Mutating an antibody Fv against a nuclear transport factor 2 family protein

The target was a nuclear transport factor 2 family protein from Halalkalibacter oceani.

Target (residues given without a prefix): MTNDETFIREFDQAFTSGNLTWIAEHVVEDIEWTVIGEPALKGKQALLDGISQMMAQPLEEHQLLRVVANQQWAVVEGTMEMEVEQGIRHAFSVCDLYDLEDGKVKALTTYVVDRGEVK

Starting Fv (H: for heavy and L: for light, each chain numbered sequentially): VH: EVQLVESGGGLVQPGGSLRLSCAASGFNIDDYSMNWVRQAPGKGLEWVSYITWYLGTTYYADSVKGRFTISRDNAKNSLYLQMNSLRAEDTAVYYCARMGNGAVDKENAGGLDYWGQGTLVTVSS VL: DIVMTQSPLSLPVTPGEPASISCRSSQSLLWIYLMNFLDWYLQKPGQSPQLLIYLATNRASGVPDRFSGSGSGTDFTLKISRVEAEDVGVYYCMQSYSTITFGQGTRLEIK

In silico complex, binder last:
């Protein structure tokens, strides 16, 4: 496992566990987080608020499938599940694209595909 | 047992100041985003301010920006609202409310899940 | 600012009958993982508000299953399948997508 892949796995874990202090140290001040289909969250504080809102709901069965990284960018494919209505869980496929600059995340683009109810 | 108890309300003249307190028990105040919500007599609910969990970033309604300051003291497990340059339209019952956080408590994963009893602020000459 | 508009503003109901309250936002409250940042609250006479529903559809702890929330994006509904006398009060929707805004309130009364 390369150093770049290790960083991205650490970032993903900090992101999904809500370790906001760690995230704040590893993103640029003018970071943009775009969930495709939504307006971008612009700036470090907007990113941290977005993570905070997402983490108020427990993400379950989070798994990384493929991680490809170098010093300039990375792609992370993963899956997770979430209860979207009381008693009803959905599975999601997620693809995160990272733009990297000097050991920090400069931009994050997230593609989320709803795979429907888990039985 | 989760409890929120507001204090510090009272009668004040326009242009005056008051400091509201909210004592929290049964949870650590820095684990949750904390809110002030007010209700003028006979009116609906109006959000005033919150302070985010963990990093403590503050946000304000436009109607109070520059006049009100939210803060917390983790050692005293208390939330505060410093109200300056008070106006008649600030007359209301002020509630302290906790935003649920599923990262801390999966059974209370969202919404303003606990509210205090409120403290009345009357701004009148 | 996101404007929240409730209808009706006054809702007289016969006990045992259903009730439905609508809430519309001036912009979408839908975000990642199908999360809609829309809550419902009840304020009974003389009491502090209490949480009923968060994220559009999740009942808060202790809330009876006769209360249900639905909707997505800009249109949301709170339903009470069979109104009881203790359900009297003012119902508020609230968005937390960008800061916080409440609807005007819907007064539910027993007729």
């Amino acid at each position: 496992m390369t150093n770049d892949e290790t960083f991205i796995r650490e970032f993903d874990q900090a992101f999904t566990s809500g370790n906001l202090t760690w995230i704040a140290e590893h993103v640029v001040e003018d970071i943009e987080w775009t969930v495709i289909g939504e307006p971008a969250l612009k700036g470090k504080q907007a990113l941290l608020d977005g993570i905070s809102q997402m983490m108020a709901q427990p993400l379950e069965e989070h798994q990384l499938l493929r991680v490809v990284a170098n010093q300039q960018w990375a792609v992370v494919e993963g899956t997770m599940e979430m209860e979207v209505e009381q008693g009803i869980r959905h599975a999601f496929s997620v693809c995160d694209l990272y733009d990297l600059e000097d050991g920090k995340v400069k931009a994050l683009t997230t593609y989320v595909v709803d795979r429907g109810e888990v039985k | 047992e989760v409890q929120l108890v507001e204090s510090g309300g009272g009668l004040v003249q326009p242009g005056g100041s008051l400091r509201l307190s909210c004592a929290a028990s049964g949870f650590n105040i820095d684990d949750y985003s904390m809110n002030w919500v007010r209700q003028a007599p006979g009116k609906g609910l109006e959000w005033v301010s919150y302070i985010t969990w963990y990093l403590g970033t503050t946000y304000y309604a436009d109607s109070v920006k520059g006049r009100f300051t939210i803060s917390r003291d983790n050692a005293k497990n208390s939330l505060y609202l410093q109200m300056n340059s008070l106006r008649a339209e600030d007359t209301a019952v002020y509630y302290c409310a906790r935003m649920g956080n599923g990262a801390v408590d999966k059974e209370n994963a969202g919404g303003l899940d606990y509210w205090g009893q409120g403290t009345l602020v009357t701004v009148s000459s | 600012d996101i404007v929240m508009t409730q209808s009706p503003l006054s809702l007289p109901v016969t006990p045992g009958e259903p009730a439905s309250i609508s809430c519309r936002s001036s912009q979408s409250l839908l975000w990642i993982y199908l999360m809609n940042f829309l809550d419902w609250y009840l304020q009974k006479p003389g009491q502090s508000p209490q949480l009923l529903i968060y994220l559009a559809t999740n009942r808060a702890s202790g809330v009876p299953d006769r209360f249900s929330g639905s909707g997505s994006g800009t249109d949301f509904t709170l339903k009470i399948s069979r109104v009881e006398a203790e359900d009297v009060g003012v119902y508020y929707c609230m968005q937390s997508y960008s800061t916080i805004t409440f609807g005007q309130g819907t007064r539910l009364e027993i007729k």

All structures and binding effects described here were predicted by computation, and none was measured in a laboratory.

The first design carried L:S96T in CDR-L3, where the serine used its backbone to hydrogen bond with Q53 on a target helix. Predicted affinity was essentially unchanged, and the starting Fv remained the baseline. The threonine only grazed Q53, which suggested that the bond contributed little or that small adjustments around CDR-H2 made up for it.

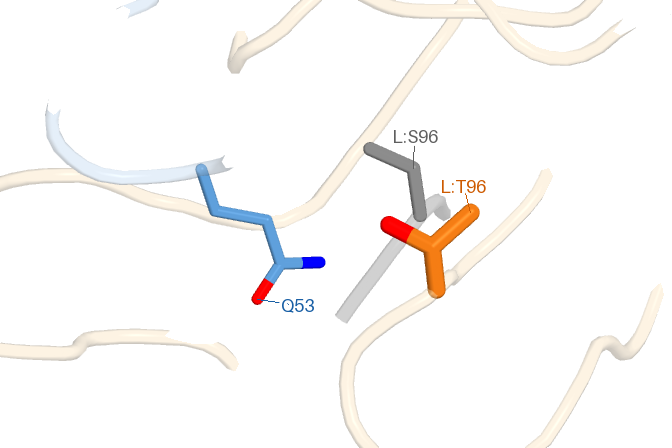
L:S96T beside Q53, with the old side chain in gray, the new one in orange and target residues in blue. Throughout, dashed lines are the polar contacts of just the one model drawn; a bond that most other predictions lack is treated as absent in the text.

L:L34G removed a CDR-L1 leucine that rested against V84 and F92, both on target strands. Predicted affinity fell, and the leucine was kept. Glycine made no lasting contact, so the likely cost was an uncovered hydrophobic patch, perhaps along with a more flexible loop.

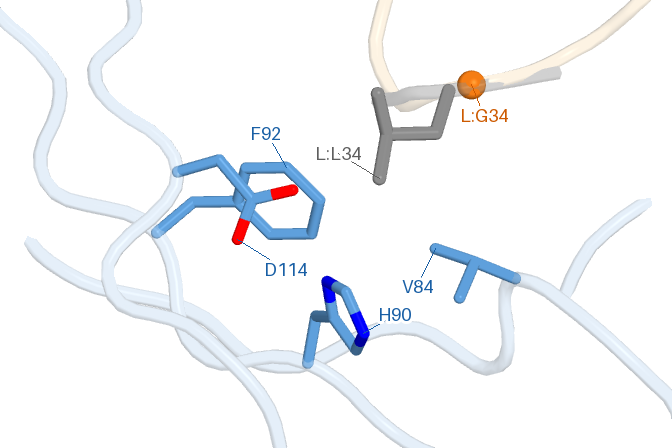
L:L34G with V84, H90, F92 and D114.

In CDR-L2, L:N58F replaced an asparagine that just brushed E85 and Q86. Predicted affinity rose, and this design became the baseline. The phenylalanine lay against Q57 and the stretch from E83 to Q86, where a strand runs into a loop, while neighboring L:T57 gained a hydrogen bond to the Q86 backbone. Although these target residues are mostly polar, their backbone and side-chain carbons offer a surface that a flat ring could plausibly cover better than a small amide.

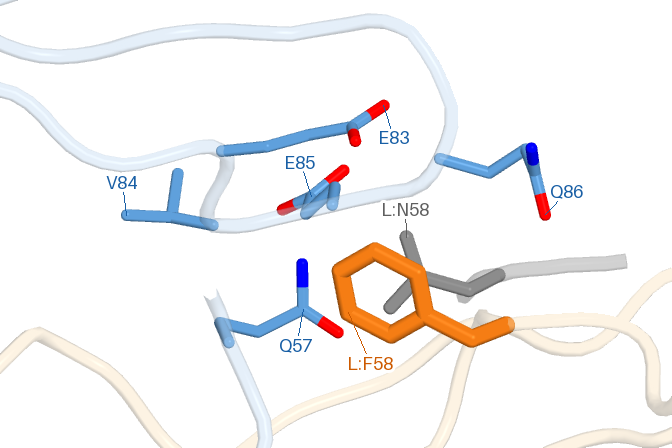
L:N58F with Q57, E83, V84, E85 and Q86.

The next design combined H:M99L and H:N108K in CDR-H3 with L:S98D in CDR-L3. None of the original residues had a persistent contact with the target. Together the mutations were predicted to stabilize the complex, and all three passed into the baseline. H:K108 formed a salt bridge with E83, while H:L99 and L:D98 stayed out of contact. Elsewhere, H:W53 picked up packing with L48, and H:A103 with L20. Charge pairing was an attractive explanation, but the lysine was never tested alone and could not be given the credit.

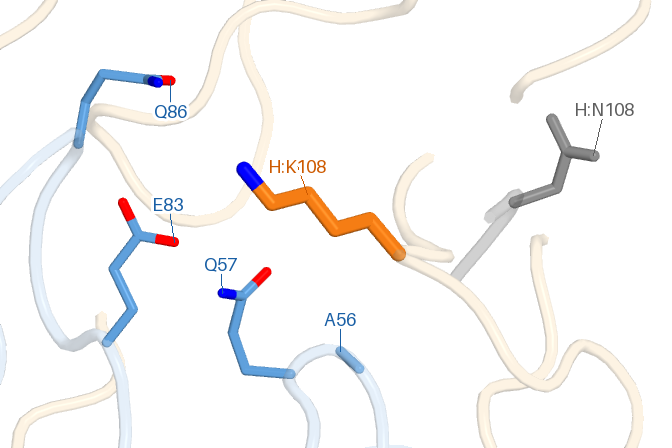
H:N108K with A56, Q57, E83 and Q86, the old binder superposed on the new pose.

H:S33D changed a CDR-H1 serine that also made no regular contact with the target. Predicted affinity increased, and the aspartate was carried forward. It did not engage the target either, and the differences appeared in CDR-H2. H:W53 hydrogen bonded to S52 while giving up contacts with Q45 and L48, and H:Y54 gained packing against L20 and a hydrogen bond to the D49 backbone. The aspartate may have helped position that loop, though its own contacts offered no explanation.

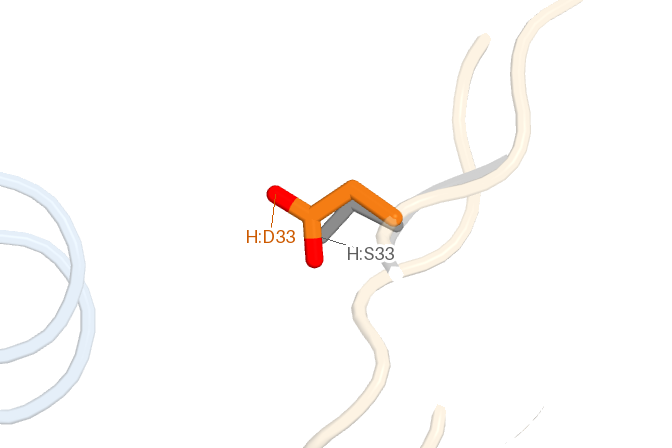
H:S33D, with the old binder superposed on the new pose and no target residue near enough to draw.

L:F58N put asparagine back in place of the ring that covered Q57 and E83 through Q86. Predicted affinity dropped sharply, so the phenylalanine stayed. The asparagine scarcely reached Q57, and the pose shifted. H:Y54 lost its L20 packing and its bond to the D49 backbone, and H:D33 came close to the like-charged D49. The ring thus appeared to help hold the whole Fv in position, and the intervening mutations had not made it dispensable.

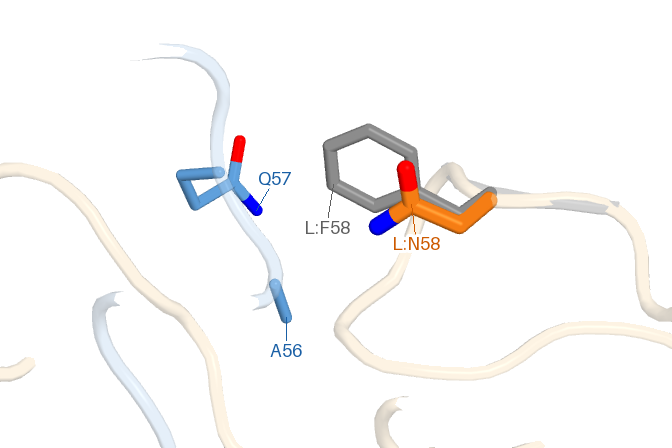
L:F58N with A56 and Q57, the old binder superposed on the new pose.

H:Y54D altered the CDR-H2 tyrosine that packed against the helical residues L20, L48, D49 and S52 and hydrogen bonded to D49, including its backbone. The design was predicted to destabilize the complex severely and was set aside. Aspartate still touched L20 and found hydrogen bonds around L20 and T21, but it lost L48, D49 and S52. Across the interface, L:W31 and L:I32 also shed some packing. The new bonds probably could not repay the loss of a large aromatic surface, and a carboxylate was a poor match for a site lined by leucines and an aspartate.

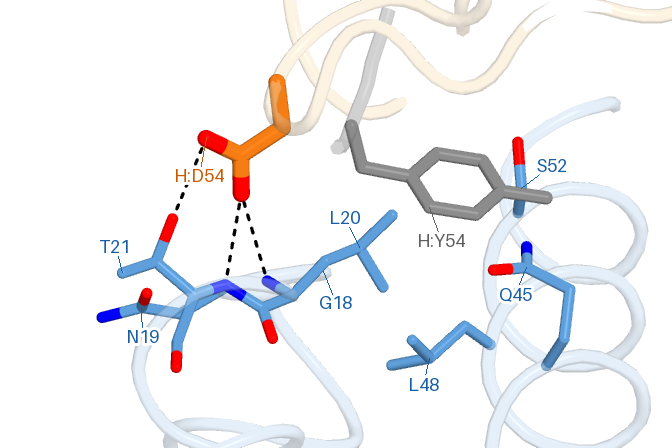
H:Y54D with nearby target residues, including L20, T21, L48 and S52.

L:T57N exchanged the CDR-L2 threonine that touched E85 and hydrogen bonded to the Q86 backbone. Predicted affinity held about level, and the baseline was unchanged. Asparagine preserved the E85 contact without the hydrogen bond, implying that this bond was not essential and that either small polar residue could serve.

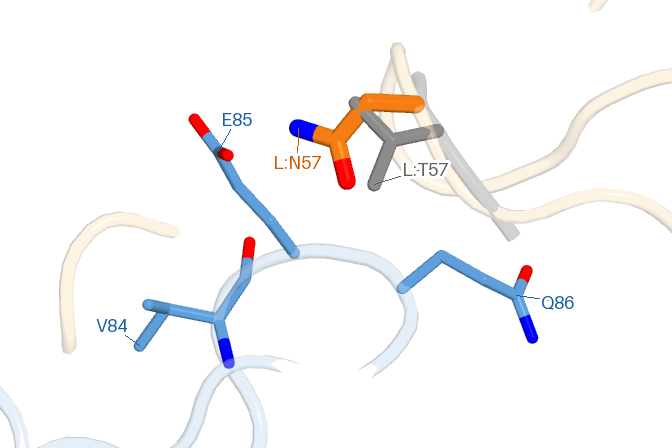
L:T57N with V84, E85 and Q86.

H:T52Y put a large ring where a CDR-H2 threonine had only skimmed D49. Predicted affinity decreased, and the mutation was not retained. The new tyrosine packed against Q45 and D49 and hydrogen bonded to S52 and the L48 backbone. However, H:Y54 lost both its packing and its hydrogen bonds with D49, while picking up T21. The two tyrosines seemed to compete for the same face of the helix, so the added contacts came at a neighbor's expense.

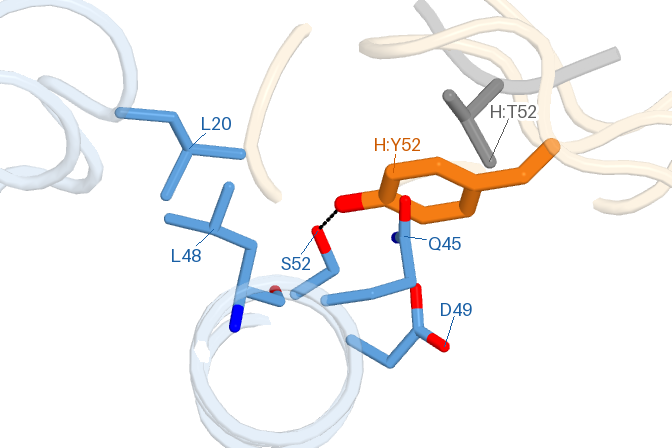
H:T52Y with L20, Q45, L48, D49 and S52.

L:F58K offered a positive charge in place of the phenylalanine lying over Q57 and E83 through Q86. The result was a large fall in predicted affinity, and the baseline stood. Despite the nearby glutamates, lysine formed no salt bridge and made only a hydrogen bond to the E83 backbone. H:Y54 also lost its hold on D49. As with asparagine, the simplest reading was that this site needed broad packing, which a slender charged side chain did not supply.

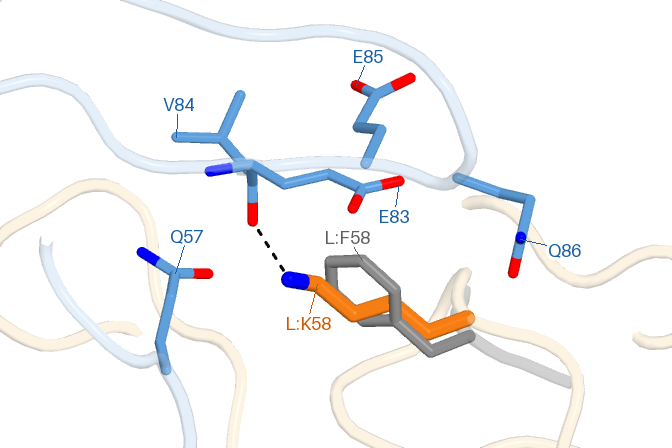
L:F58K with Q57, E83, V84, E85 and Q86.

Another design joined L:Y33S and L:F37I in CDR-L1 with L:R59F in CDR-L2. L:Y33 had nestled among M54, L59, M80, M82, F92, V94 and V112, while L:F37 touched Q53 and L:R59 bonded through its backbone to Q86. This combination was far inferior by the score and was dropped. L:I37 still touched Q53, and L:F59 kept the backbone bond and added packing with Q86. L:S33, however, had only a backbone hydrogen bond to E38, and the pose moved, disturbing CDR-H2. Emptying the tyrosine's hydrophobic pocket was the most likely cause, although the design did not separate the three mutations.

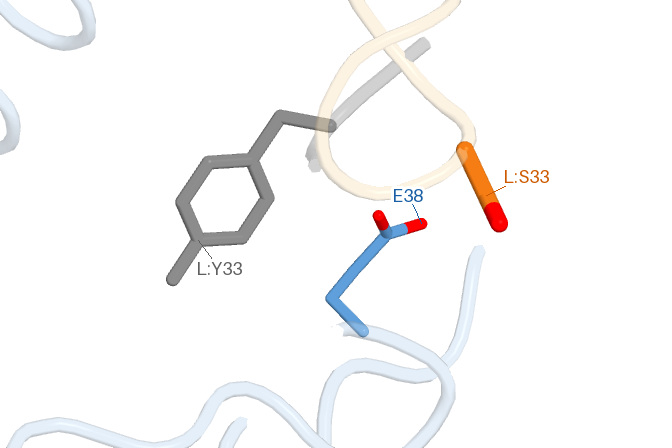
L:Y33S with E38, the old binder superposed on the new pose.

H:L55F, L:L34I and L:F58R were then made together. In CDR-H2, H:L55 had been in marginal contact with A24 and L48. L:L34 had covered V84 and F92, and L:F58 had spanned Q57 and E83 through Q86. Predicted affinity decreased steeply, and none of these mutations was kept. H:F55 packed against Q45 and L48, L:I34 traded the leucine's partners for M82, and L:R58 made just a hydrogen bond to Q57. The pose shifted, and H:Y54 let go of D49. Losing L:F58 could have accounted for much of this, given the asparagine and lysine results, but the other two mutations may have contributed.

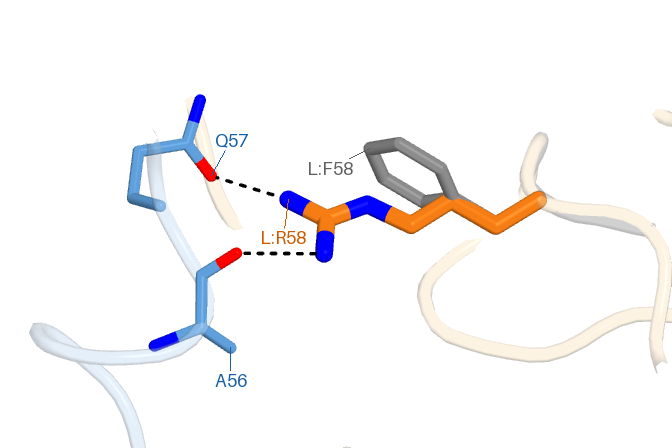
L:F58R with A56 and Q57, the old binder superposed on the new pose.

H:A103S added a hydroxyl to a CDR-H3 alanine that lightly touched S17, G18 and M55. There was no appreciable change in predicted affinity, and the alanine remained. Serine made the same glancing contacts and no hydrogen bond to the target, as might be expected at the rim of an interface.

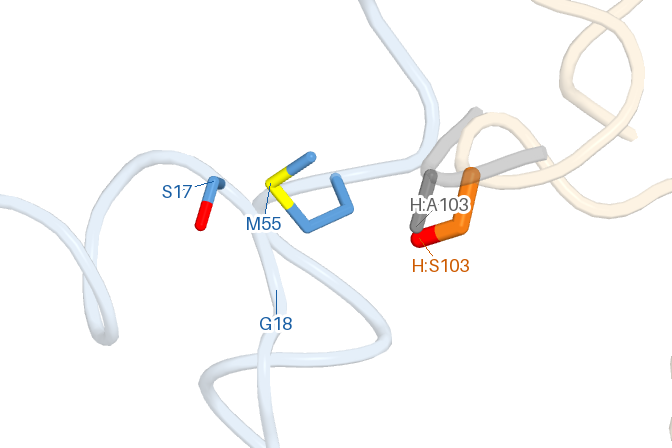
H:A103S with S17, G18 and M55.

H:T58E in CDR-H2 was combined with H:A103N and H:G110R in CDR-H3. The threonine had no settled contact, the alanine sat loosely by S17, G18 and M55, and the glycine grazed A56. Predicted affinity stayed about where it was, so the baseline was retained. H:E58 remained out of contact, and H:N103 was as peripheral as alanine or serine. H:R110 packed against A56, and L:M35 and L:F37 gained contacts with Q57 and A56, respectively, while H:Y54 lost its bond to the D49 backbone. These changes may have been minor or may have offset one another.

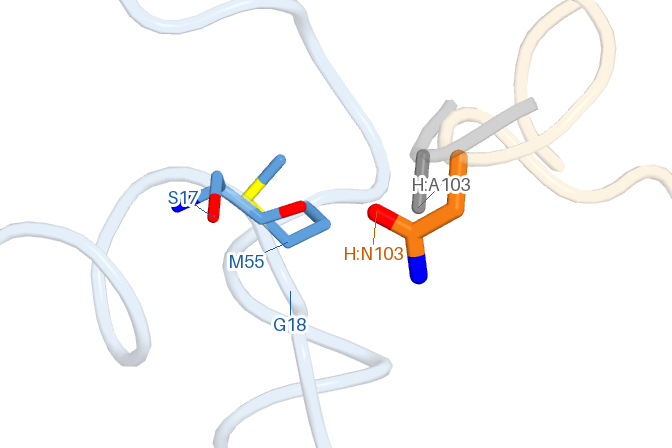
H:A103N with S17, G18 and M55.

The best design overall was therefore the baseline established by H:S33D, which also carried H:M99L, H:N108K, L:N58F and L:S98D. Its predicted affinity was far higher than that of the starting Fv, and its interface was modelled with confidence.

Final Fv: VH: EVQLVESGGGLVQPGGSLRLSCAASGFNIDDYDMNWVRQAPGKGLEWVSYITWYLGTTYYADSVKGRFTISRDNAKNSLYLQMNSLRAEDTAVYYCARLGNGAVDKEKAGGLDYWGQGTLVTVSS VL: DIVMTQSPLSLPVTPGEPASISCRSSQSLLWIYLMNFLDWYLQKPGQSPQLLIYLATFRASGVPDRFSGSGSGTDFTLKISRVEAEDVGVYYCMQSYDTITFGQGTRLEIK

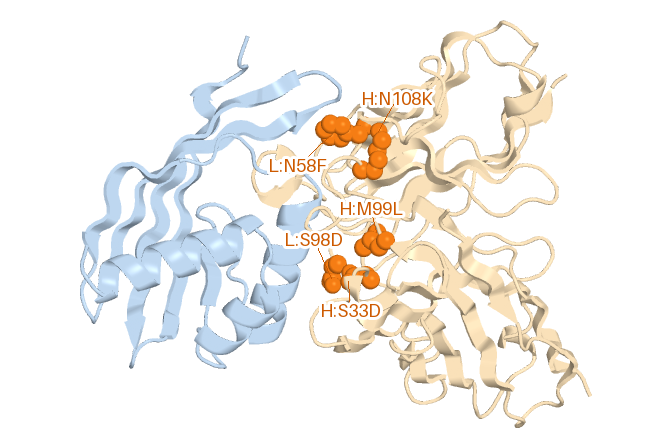
The final complex, with the target in pale blue, the binder in pale orange and side chains that differ from the start as orange spheres.

Overall, the predictions favored aromatic and hydrophobic packing at three places on this target. The clearest preference was for phenylalanine at L:58, across Q57 and E83 through Q86. The hydrophobic region around M54, M82, F92 and V112 suited a bulky CDR-L1, with L:Y33 in the pocket, L:W31 and L:I32 alongside, and leucine at L:34 covering V84 and F92. The helical surface around L20, D49 and S52 favored tyrosine at H:54 for both packing and hydrogen bonding, with H:W53 beside it and a small residue at H:52.

The models also favored aspartate at H:33 and the H:L99, H:K108 and L:D98 combination, for less certain reasons, since none of these was among the main contacts of the final interface. L:57, L:96 and H:103 tolerated small polar substitutions without benefit. The predictions argued against trading the key rings for polar or charged side chains, even near a complementary charge, against stripping the side chain from L:34, and against adding bulk that crowded H:Y54.